# A minibinder against an NHP2-like protein 1 homolog

The starting design is a 64-residue minibinder with three helices, set against a largely helical face of a eukaryotic NHP2-like protein 1 homolog. All structures here are computed, and so is every verdict on whether an edit strengthens, weakens or maintains binding.

Target: MTEEVNPKAFPLADAQLTAKIMNLLQQALNYNQLRKGANEATKTLNRGLADIVVLAGDAEPIEILLHLPLLCEDKNVPYVFVRSKQALGRACGVSRPIVACSVTTNEGSQLKSQITSIQQEIERLLV

Starting binder: SRAERIFRKMYRKFKRHGLLDVLREYLEFLAEEAEEMRDDEDVDEEERELYELFIEMRELFESL

Predicted starting complex, target first:
């Protein structure tokens, strides 16, 4: 049985979208377009540098993340929860759990089409 | 206003997905923290604006 995810983890990526997100995060790391941690995500949002924010739905307490959805809505940045902070940490290239991260903007990036595609999928979750 | 814009965006999305109770919990938690920090002189201007935003959004939700 799948463990229940906190209802505050909205929107939640399904398994297919999660796999696409994890792949994007690994590539963003390689292109220096990844910032790890809730504080770093907040900074990138305030500076207008975030293209996508990814959150972990099993963060405890999840309330430490709740300002991020509001800030994302303010800045028009797509955001999404994935189920596992451990999996998020692995995608971010670290051996510790990560509860939030951001993919940063770069006009000349090779990742632009992949970022755009995932942004559209996240937006469809909210329709 | 900033609060109204954000509130309308989140309200529409959470309502469509049947999650207004979740949105209320978001806003109650954030506004309560903001009220605890309201008179703290160590809070910088950016943080103060964010805390005022949380309080305004809770008020908008309560006005429904």

On binder helix 1, R2 and R5 form salt bridges with target D74, while K9 and K13 pair with target E73. Binder F14, H17 and L19 gather around target F10. Helix 2 runs past target P7, K8, E63 and L66, and helix 3 rests on target H67 and L70. Each design below is made from, and compared with, the best so far, called the reference.

## Around target L66 and D74

The first design combines F14Y, E25R and L30V, and computed binding goes down sharply. Binder position 14 stays against target F10, but R25 forfeits the salt bridge to target K8 and puts like charges together. The shorter V30 keeps target L66 and loses H67. Either loss could matter, though the edits are not separated.

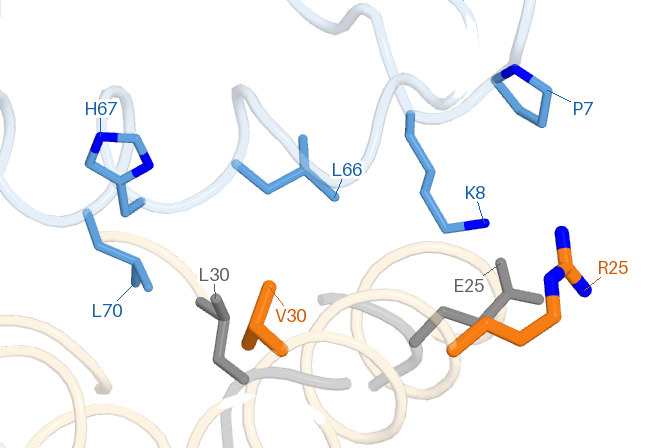
L30V and E25R near target K8, L66 and H67, with old side chains in gray, new ones in orange and target residues in blue. In every panel, a dashed line is a polar contact in that particular model; the description keeps to bonds found in a majority of the models.

I6V is predicted to be beneficial and enters the reference. Valine, one carbon smaller, lies against target D74 as isoleucine does, and binder Y26 gains contact with target L70. Less bulk at position 6 may let the helices settle more comfortably.

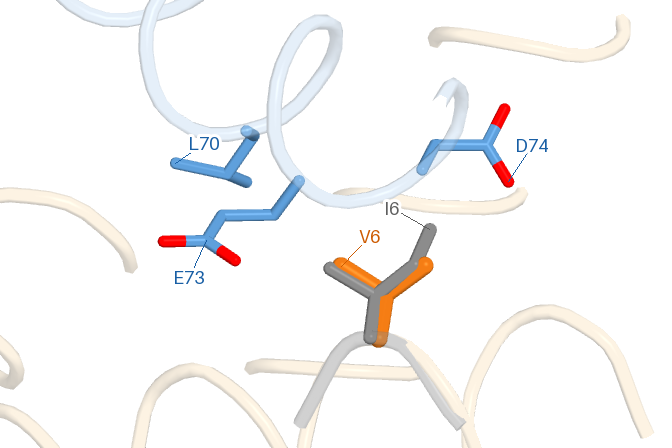
I6V beside target L70, E73 and D74.

R2W with L30M is expected to hurt badly. Tryptophan hydrogen-bonds to target D74 but cannot replace arginine's salt bridge. Binder L30 now spans target L66, H67 and L70, whereas methionine touches only L66, and the salt bridge from binder K9 to target E73 also disappears. Poorer charge pairing and thinner packing are both plausible causes, and neither edit is kept.

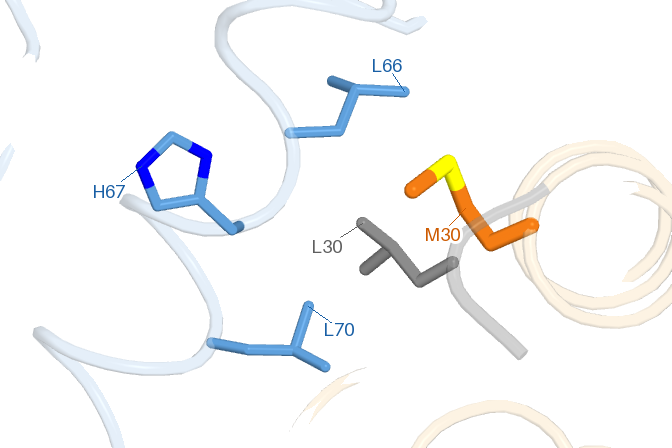
L30M with target L66, H67 and L70.

## Target N46, K8 and E63

E46D leaves computed binding about level and is set aside. The shorter acid carries the same charge and still meets target N46, which may be all this spot needs.

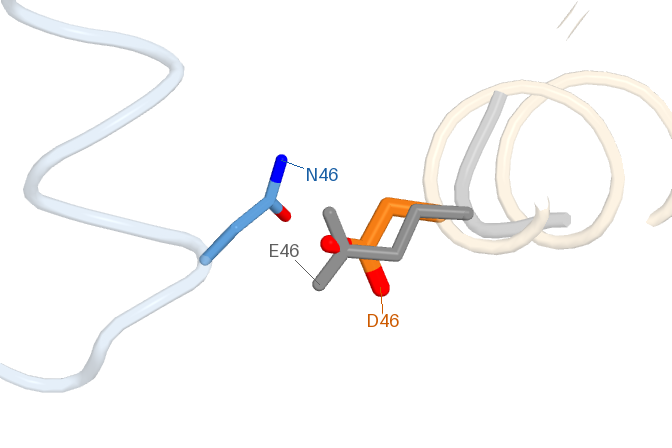
E46D next to target N46.

The design carrying Y26I and F29Y is superior by the score and becomes the reference. Isoleucine stays against target K8 and L66 but gives up target P69, L70 and tyrosine's hydrogen bond to the K8 backbone. Binder Y29 rests on target E63, as phenylalanine does. These contacts do not explain the gain, and neither edit can claim it alone.

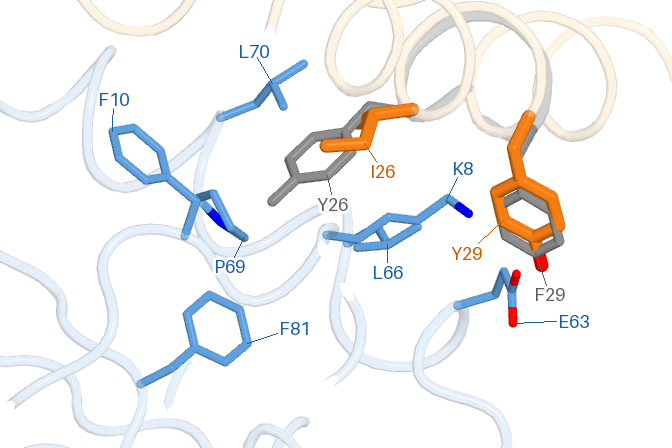
Y26I and F29Y among target K8, E63, L66, P69 and L70.

## From target E73 and D74 to F10

Together, K9H and K13T are predicted to be neutral, so the lysines stay. Their salt bridges to target E73 vanish, but binder H9 hydrogen-bonds to that residue and T13 lies against target F10 and L126. Helix 3 also picks up target L71 and D74. The new packing may offset the lost charge pairs, or those pairs may contribute little.

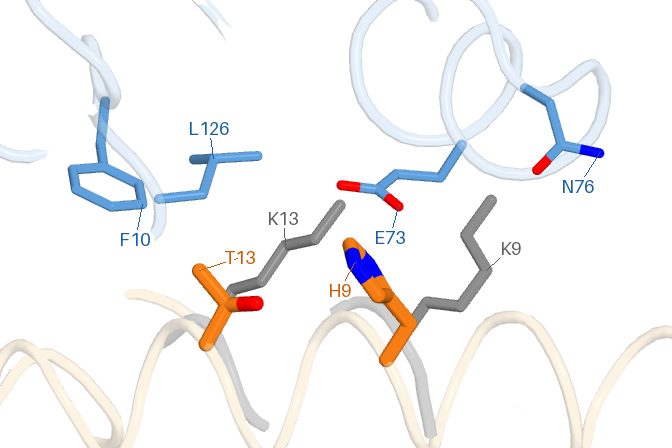
K9H and K13T near target F10, E73, N76 and L126.

With F14M and H17Y, computed binding goes down and the reference stands. Both new side chains still touch target F10. Tyrosine hydrogen-bonds to the target backbone at L125 and V127 instead of L126, and binder M10 loses target L70. The cost could come from removing a ring at position 14 or enlarging one at 17.

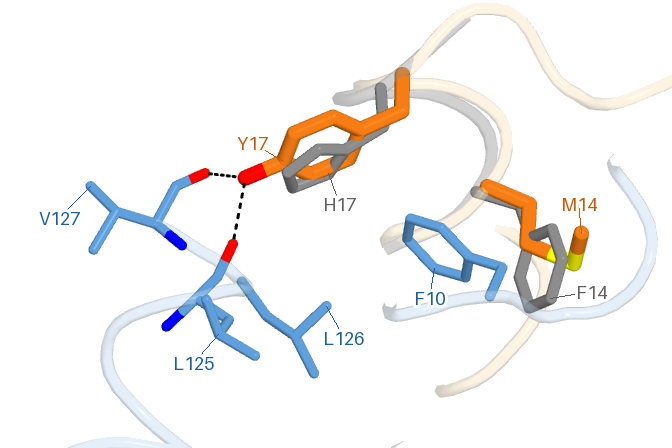
F14M and H17Y with target F10, L125, L126 and V127.

V6N, E46D and F54T together are expected to help, and all three are carried forward. Asparagine replaces valine's packing on target D74 with a hydrogen bond to its backbone. Binder R2 also bonds to that backbone, while R5 loses its hold on D74. The smaller T54 keeps target L70 but leaves H67, and D46 stays on target N46. Since E46D alone is neutral in an earlier reference, the gain probably involves position 6, position 54 or both.

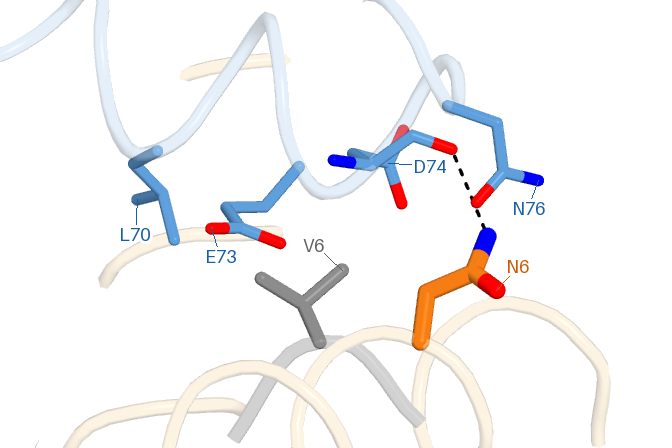
V6N beside target L70, E73, D74 and N76.

## The target loop at P7, K8 and F10

Pairing F14I with L19I is predicted to be strongly deleterious, and the pair is dropped. In the reference, both binder residues press against target F10. The edited binder cannot be placed reliably, so its contacts are unknown. Isoleucine branches close to the backbone and may fit that ring poorly despite being hydrophobic.

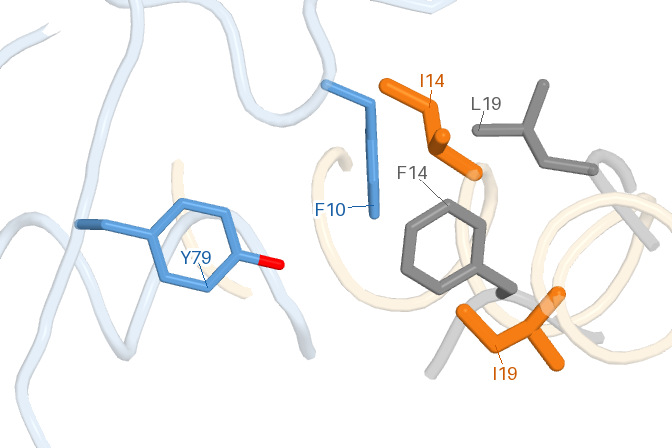
F14I and L19I, laid onto the reference's pose, near target F10 and Y79.

F14Y alone makes no real difference to computed binding and is not adopted. Tyrosine keeps an aromatic ring against target F10, apparently with room for its hydroxyl. This suggests that the first design's drop owes more to E25R, L30V or both.

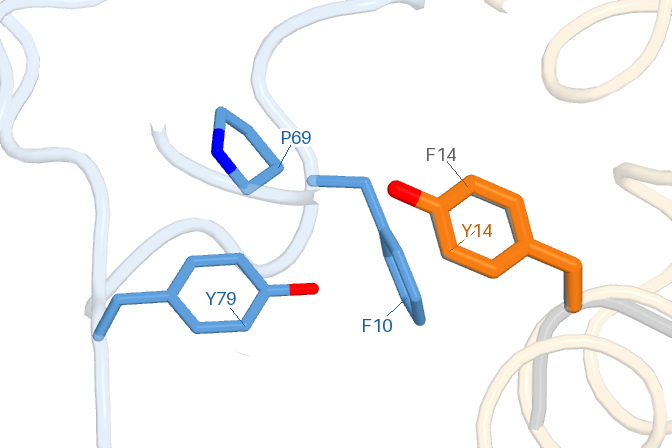
F14Y with target F10, P69 and Y79.

Combining F14Y, K15R and V22I is neutral by the score, leaving the reference unchanged. Binder Y14 again meets target F10, and neither lysine nor arginine at 15 makes lasting contact with the target. I22 covers target P7 and K8 just as valine does.

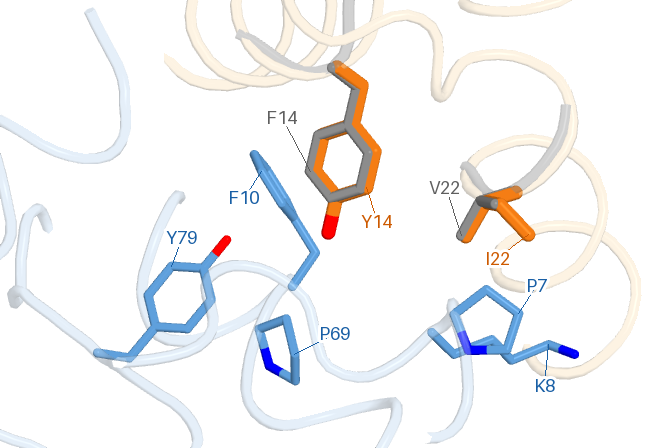
V22I and F14Y near target P7, K8 and F10.

Computed binding also holds steady with V22I, D44S and M57A, and none is kept. Binder position 22 retains target P7 and K8, loop position 44 has no persistent partner, and position 57 only grazes target L70 before and after. Binder L53 takes over from T54 on L70, which may preserve the packing there.

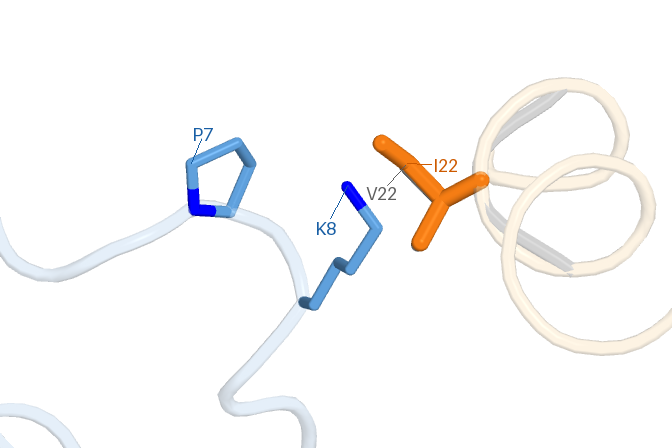
V22I against target P7 and K8.

The design with I26Y and M57L is inferior by the score and is discarded. The restored tyrosine regains target P69 and the hydrogen bond to the target K8 backbone, while L57 sits more fully on target L70. Added contacts therefore do not account for the result. Alongside the earlier gain, this hints that isoleucine suits position 26 better, although neither comparison isolates it.

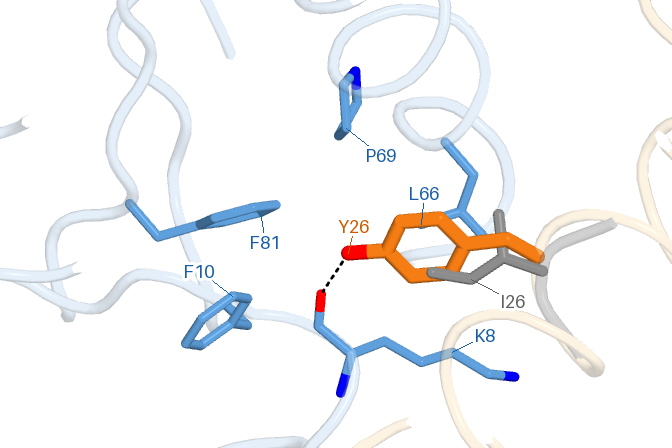
I26Y among target K8, F10, L66, P69 and F81.

On its own, V22I is predicted to be neutral, so valine remains. Both side chains lie against target P7 and K8, and the extra carbon finds no new partner.

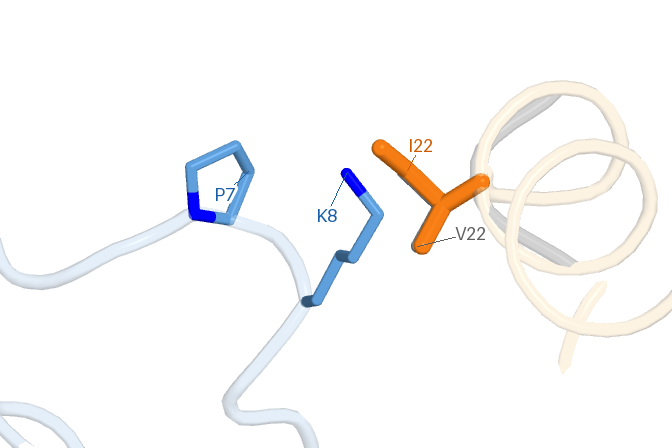
V22I beside target P7 and K8.

## Target L66, L70, D74 and F10

N6D with L30Y sends computed binding far down and is rejected. In the reference, binder N6 bonds to the backbone of target D74, and L30 nestles against target L66, H67 and L70. The edited design has no dependable placement to compare. Aspartate may be repelled by target E73 and D74, and tyrosine may be too large for leucine's space.

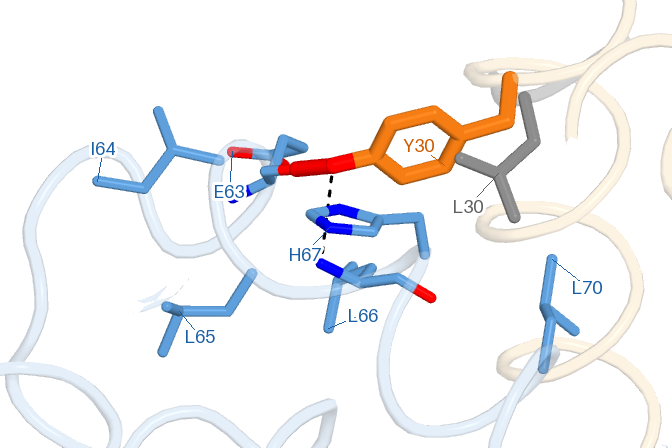
L30Y with target E63, L66, H67 and L70.

F14M, H17I and T54L together are expected to hurt severely, and the reference is retained. Again the binder's position is too uncertain to read new contacts. The edits remove the rings facing target F10, including the histidine that hydrogen-bonds to the target L126 backbone, and add bulk beside target L70. Any of these could contribute.

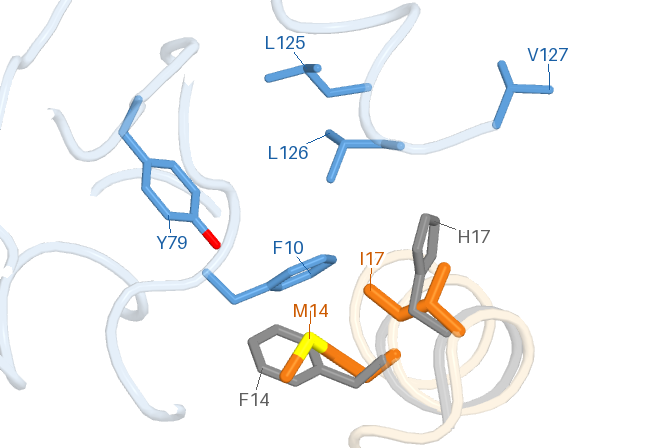
H17I and F14M, laid onto the reference's pose, near target F10, Y79 and L126.

## The whole interface

The best design overall is the one produced by V6N, E46D and F54T. It differs from the start by I6N, Y26I, F29Y, E46D and F54T, is far superior to it by the score, and has a confidently predicted interface.

Final binder: SRAERNFRKMYRKFKRHGLLDVLREILEYLAEEAEEMRDDEDVDEDERELYELTIEMRELFESL

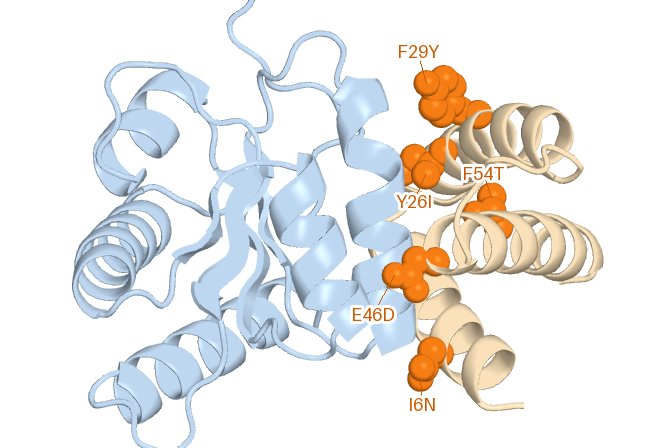
The final complex, with the target in pale blue, the binder in pale orange and side chains that differ from the start as orange spheres.

At acidic target E73 and D74, the predictions favor a binder with positive charge and neutral hydrogen bonding, supplied here by R2, K13 and N6, although the lysines at 9 and 13 are replaceable. Position 6 appears to prefer a compact, uncharged side chain. Around target F10, they favor phenylalanine or tyrosine at binder position 14, backed by H17 and L19. Along target K8, L66 and L70, the preferred binder has acidic E25, aliphatic I26, L30 and a small T54, with Y29 beside target E63. Binder positions 15, 22, 44 and 46 tolerate the edits tried, and 57 accepts alanine.

The predictions argue against replacing binder L30, stripping the rings that face target F10, giving up R2, or placing like charges beside target K8 or D74. Each of these cautions rests on combined edits, so the share of any single residue remains uncertain.